# Designing a minibinder for a viral histone-like protein

The target is a viral histone-like protein from Psittacicella, possibly a single domain of it.

Target sequence: MSKELELNKTSVNELLTVKELLTLFKNNLKESGNASLVKLSDDEEFVRQLLDTWVESLKASLLAGRKVRVHNLGSFATKYRPERKFSNPLTGSVSTAPAHVNVAFTSSKTLKDLVSSNENLVKAHKDFEEKKATK

Starting binder sequence: SLSIREKVRLVINAFADIMASEFDEIRRSGGDGGDDTEDALADIEDAQSNFLAFLSRFASRNGLNLEEVRS

Every structure and outcome here is a computational prediction, and none comes from a binding measurement.

## Polar and nonpolar sites on the binder's helices

Problem: How does E22R, in the binder's first helix, compare with the starting design?

Solution: It underperforms in silico. Glu22 only grazes target His71, and with the longer, oppositely charged arginine there is no reliable predicted complex. So faint a contact does not explain the setback.

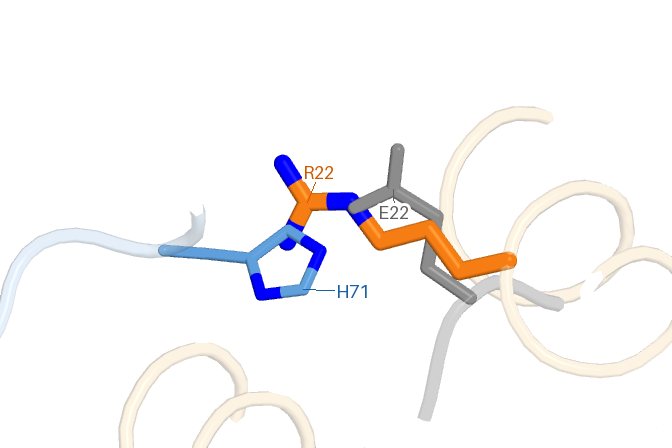
E22R beside target His71, with the old side chain gray, the new one orange and the target residue blue. Only one of the repeated predictions is pictured each time, with dashes for its possible hydrogen bonds; the text counts only contacts that most of the models share.

Problem: What follows from D43A in the binder's second helix?

Solution: The candidate underperforms the starting design in silico. Binder Asp43 lies against target Arg69 and forms a salt bridge with it. Alanine cannot pair with that positive charge, which may be why the binder's placement becomes uncertain.

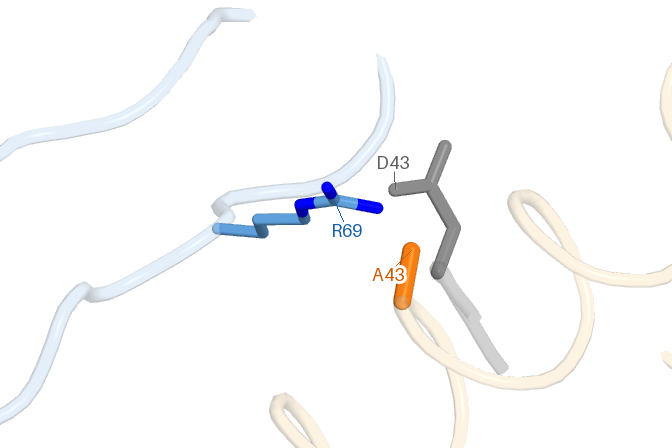
D43A with target Arg69, the variant laid onto the earlier design's pose.

Problem: F58M puts methionine in the second helix. How does it fare?

Solution: In silico, it underperforms. Phe58 rests against target Phe46, Gln49, Leu50 and Thr53, whereas the variant has no dependable binding arrangement. Methionine is also nonpolar, but its flexible, unbranched chain may fit this patch poorly.

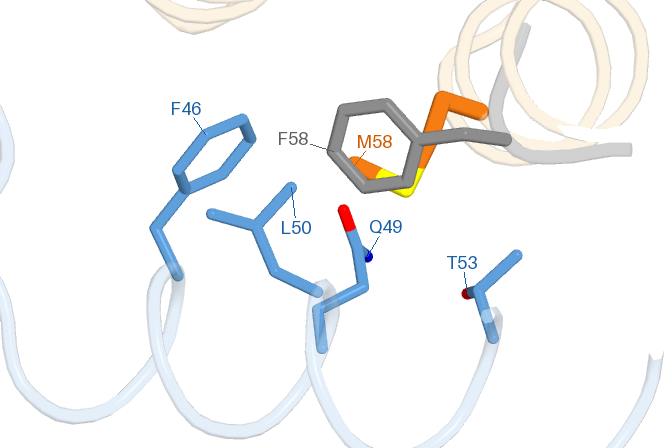
F58M with target Phe46, Gln49, Leu50 and Thr53.

Problem: What is the effect of A53K, also in the second helix?

Solution: This mutation underperforms in silico. Ala53 just brushes target Ser57, and with lysine the complex is no longer predicted with confidence. A long, charged side chain may be hard to accommodate here.

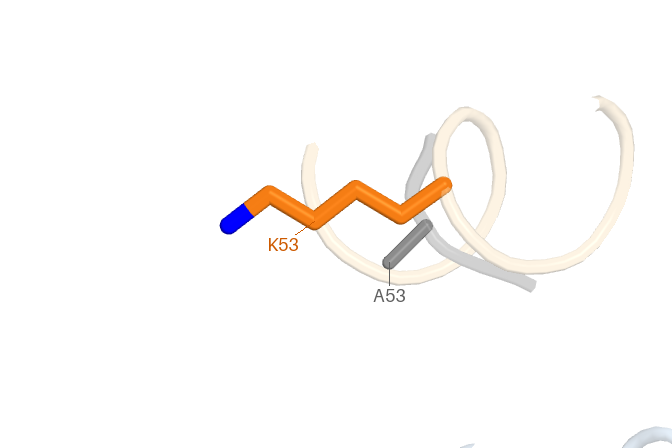
A53K, with no target residue close enough to be drawn.

Problem: L10I exchanges two isomers in the first helix. Does that matter?

Solution: It does: isoleucine underperforms in silico, and the starting sequence remains the working design. Leu10 sits against target Ser36, while the variant cannot be placed reliably. Isoleucine branches closer to the backbone, which could disturb the helix or its fit.

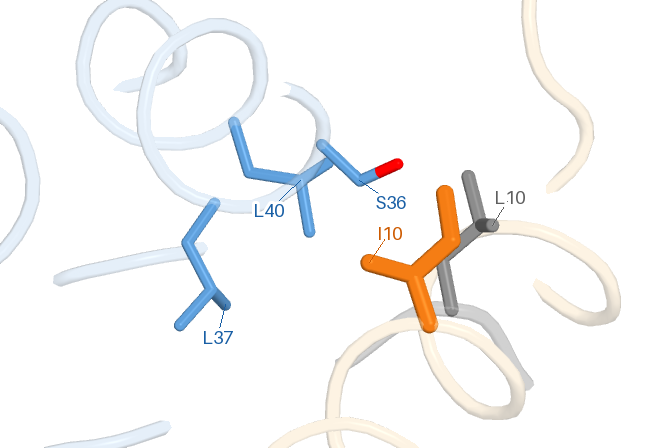
L10I with target Ser36, Leu37 and Leu40.

Problem: How does F58L, in the second helix, compare?

Solution: It outperforms the starting sequence in silico and becomes the working design. Binder Leu58 keeps phenylalanine's contacts with target Phe46 and Leu50 but gives up Gln49 and Thr53. Elsewhere, binder Leu10 gains target Lys39 and Leu40, and binder Asp17 hydrogen-bonds to target Asn34. Binder Phe15 loses target Leu50, and binder Arg57 loses target Thr53 and Glu56. A compact, branched side chain may let the helices settle in a way that neither phenylalanine nor methionine allows.

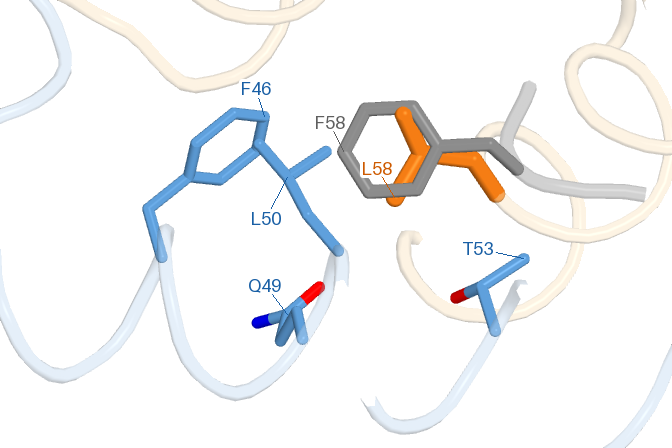
F58L with target Phe46, Gln49, Leu50 and Thr53.

Problem: With F58L in place, what does E22R do in the first helix?

Solution: This time it outperforms the working design in silico and is carried forward. Arg22 lies against target His71, which glutamate scarcely reaches. The same mutation has opposite outcomes in the two backgrounds, suggesting that F58L positions the binder so that arginine's length becomes useful.

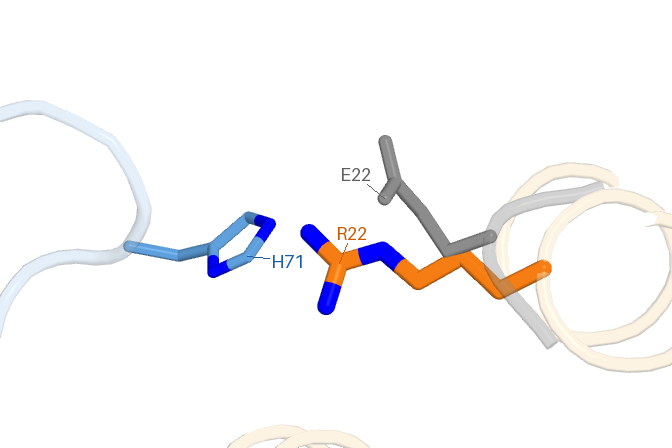
E22R with target His71.

## The binder's N-terminal loop and second helix

Problem: L2D introduces an acid near the binder's N-terminus. What is the result?

Solution: The candidate underperforms in silico. Leu2 leans on target Lys39, but Asp2 has no lasting contact, and binder Ile4 also loses target Phe46. Although aspartate could in principle pair with lysine, nonpolar contact with the lysine's carbon chain appears more useful here.

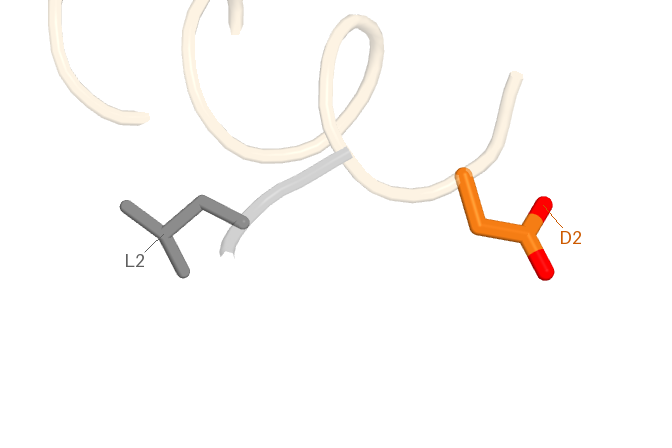
L2D, with the old binder laid onto the new pose and no target residue close enough to be drawn.

Problem: F54H trades one ring for another in the second helix. How does it fare?

Solution: It underperforms in silico by a wide margin. Phe54 nestles against target Thr53 and Trp54, and histidine leaves no trustworthy model of the complex. The smaller, more polar ring is probably a poor partner for tryptophan's broad nonpolar surface.

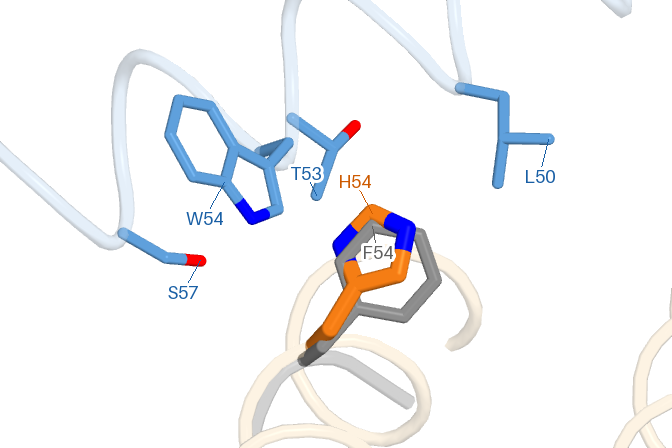
F54H with target Leu50, Thr53, Trp54 and Ser57.

Problem: What happens with R61K, toward the end of the second helix?

Solution: The two are about level in silico, and the working design keeps arginine. Arg61 forms a salt bridge with target Asp52 and both touches and hydrogen-bonds to target Thr53. Lys61 pairs with target Glu56 instead, so one acidic partner may compensate for another.

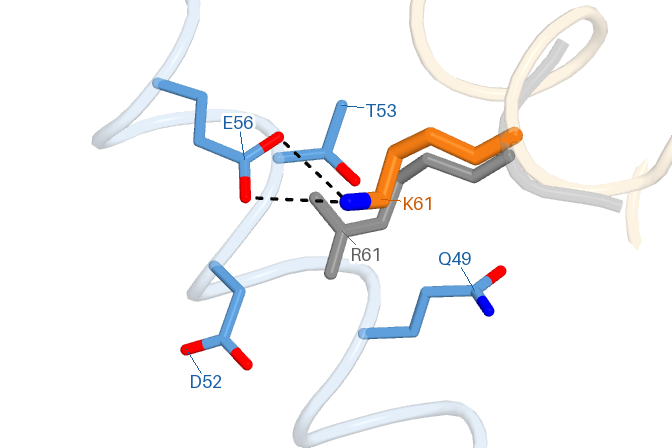
R61K with target Gln49, Asp52, Thr53 and Glu56.

Problem: R57Y adds an aromatic ring to the second helix. What follows?

Solution: Tyrosine greatly underperforms arginine in silico. Arg57 rests on target Ser57, whereas Tyr57 only skims target Thr53, Ser57 and Ala60. The rigid ring may adapt poorly to this surface, and losing a positive charge near target Glu56 could also matter.

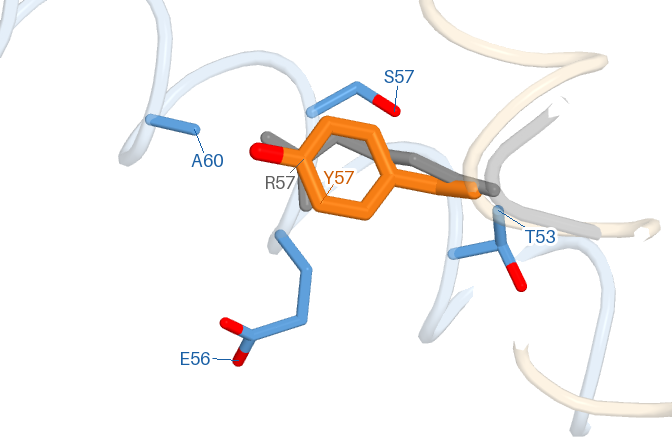
R57Y with target Thr53, Glu56, Ser57 and Ala60.

Problem: How does the second helix respond to the negative charge of Q48E?

Solution: The candidate roughly matches the working design in silico and is not adopted. Neither glutamine nor glutamate keeps a steady contact with the target, which plausibly explains the indifference.

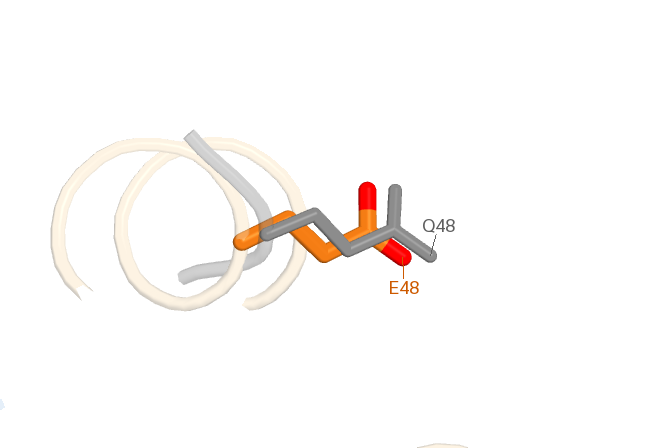
Q48E, with no target residue near enough to be drawn.

## The contact face of the first helix

Problem: A14G removes a methyl group from the first helix. What is the effect?

Solution: In silico, the candidate underperforms severely. Ala14 fits against target Leu37, while Gly14 makes only glancing contact with target Asn34, Ser36 and Leu37. New contacts from binder Val11 to target Leu40 and binder Leu58 to target Gln49 do not compensate. Glycine probably sacrifices both a snug fit and some helix stability.

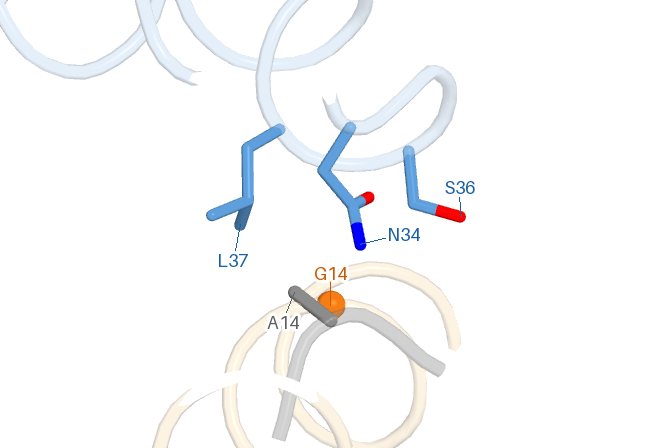
A14G with target Asn34, Ser36 and Leu37.

Problem: What does K7V do, early in the first helix?

Solution: It markedly underperforms in silico. Lys7 lies along target Leu40 and Phe46 and forms a salt bridge with target Asp43, but with valine the binder has no convincing placement. Lysine seems to do two jobs, offering a nonpolar stem and a charged tip, and valine has neither its reach nor its charge.

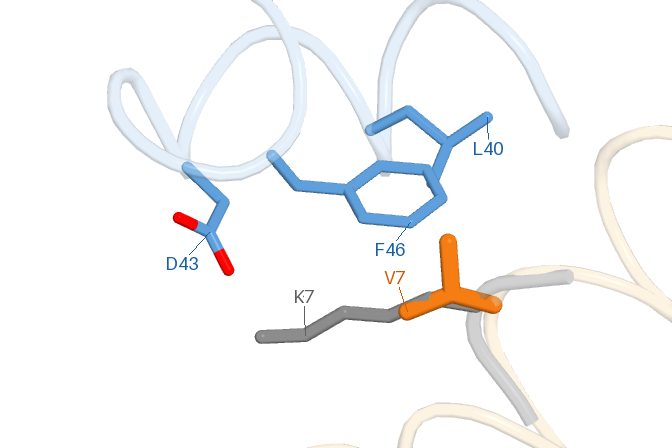
K7V with target Leu40, Asp43 and Phe46, the variant laid onto the earlier design's pose.

Problem: A14L enlarges a side chain in the first helix. How does it compare?

Solution: Leucine underperforms in silico, and the gap is large. It retains alanine's contact with target Leu37 and adds target Ser36, but binder Leu10 loses target Lys39 and binder Asp17 loses its hydrogen bond to target Asn34. Taken with the glycine result, this suggests a space sized for a methyl group, where extra bulk displaces the neighbours.

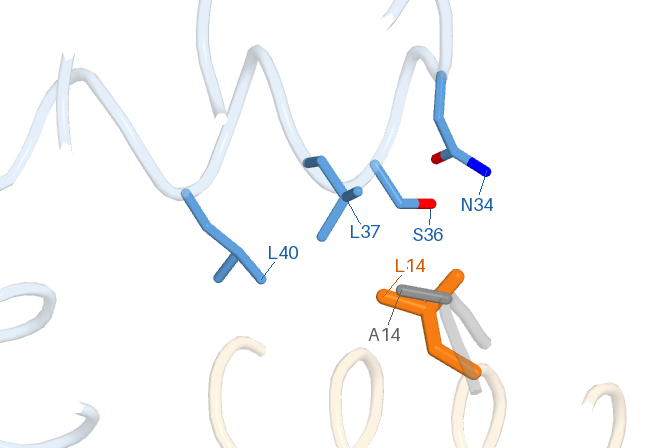
A14L with target Asn34, Ser36, Leu37 and Leu40.

Problem: What is the outcome of R22G, farther along the same helix?

Solution: The mutation heavily underperforms in silico. Arg22 lies against target His71, while glycine has no persistent contact. Losing that interaction may be the cause, together with glycine's tendency to loosen a helix.

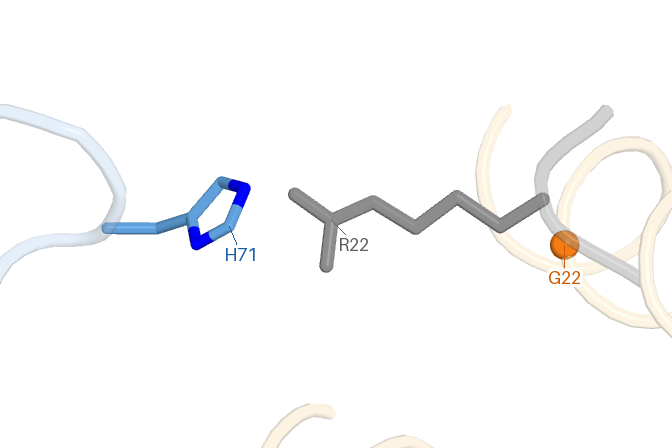
R22G with target His71.

## The contact face of the second helix

Problem: N50F replaces an amide with an aromatic ring in the middle of the second helix. How does it fare?

Solution: The candidate outperforms the working design in silico, so N50F joins E22R/F58L. Asn50 has no steady partner in the preceding design, whereas Phe50 meets target Trp54, Ser57, Leu58 and Val68. The ring appears to fill a largely hydrophobic pocket between a target helix and strand. Binder Arg22 also gains a hydrogen bond to target His71 and binder Arg61 a salt bridge to target Glu56, while binder Leu2 loses target Lys39.

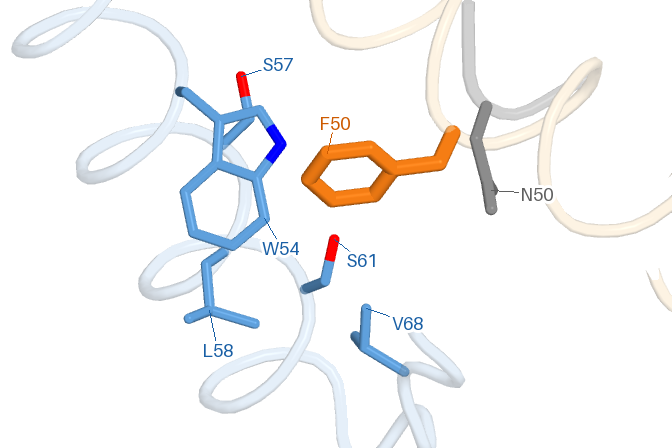
N50F with target Trp54, Ser57, Leu58, Ser61 and Val68.

Problem: A42S adds a hydroxyl group to the second helix. What changes?

Solution: Performance in silico is about the same, and alanine stays. Both side chains only graze target Arg69. Binder Asp43 gains a hydrogen bond to target His71 while binder Arg61 loses its salt bridge to target Glu56, changes that may offset each other.

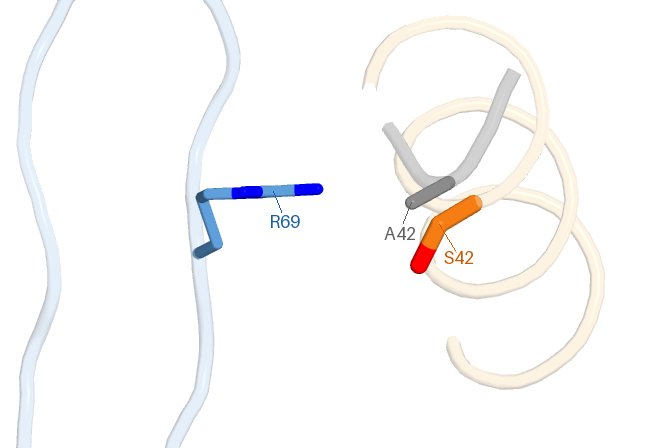
A42S with target Arg69.

Problem: What does R57L do in the second helix?

Solution: It underperforms in silico. Leu57 touches target Thr53 and Glu56 in place of arginine's contact with target Ser57. Binder Arg22 loses its hydrogen bond to target His71, and binder Arg61 now rests against target Glu56 without a salt bridge. As with tyrosine, the result suggests that this polar surface suits a flexible, positive side chain.

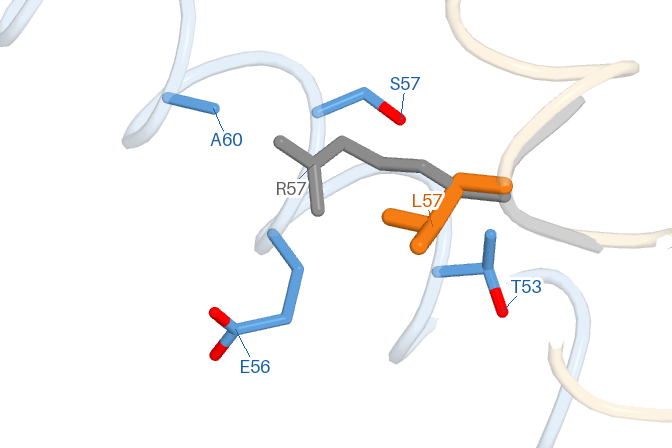
R57L with target Thr53, Glu56, Ser57 and Ala60.

## The whole interface

The best design carries E22R/N50F/F58L. It far outperforms the starting design in silico, and its interface is predicted with confidence.

Final binder sequence: SLSIREKVRLVINAFADIMASRFDEIRRSGGDGGDDTEDALADIEDAQSFFLAFLSRLASRNGLNLEEVRS

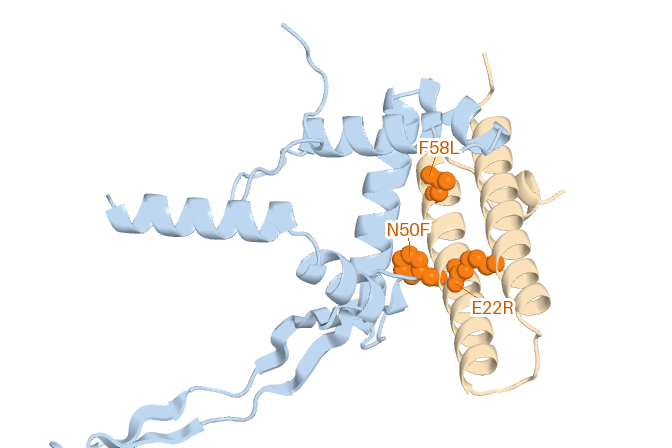
The final complex, with the target pale blue, the binder pale orange and the E22R/N50F/F58L side chains as orange spheres.

The predictions favor a hydrophobic core on the binder's second helix. Phenylalanines at 50 and 54 cover the region around target Trp54, and leucine at 58 suits target Phe46 and Leu50 better than phenylalanine or methionine does. On the first helix they favor leucine at 10 and alanine at 14, facing the target stretch from Ser36 to Leu40. Binder Ile4, Val8 and Val11 also meet target Phe46, although no mutation tests them.

Around this core, the predictions favor charged binder residues with suitable reach: Lys7 for target Asp43, Asp43 for target Arg69, Arg57 beside target Ser57, and arginine or lysine at 61 near target Asp52 and Glu56. Binder Arg22, against target His71, is favored once F58L is present. Binder positions 42 and 48 tolerate the conservative changes tried.

In the binder, the predictions argue against glycine at 14 or 22, extra bulk at 14, isoleucine at 10, aspartate at 2, lysine at 53, histidine at 54, and the uncharged replacements tried at 7, 43 and 57.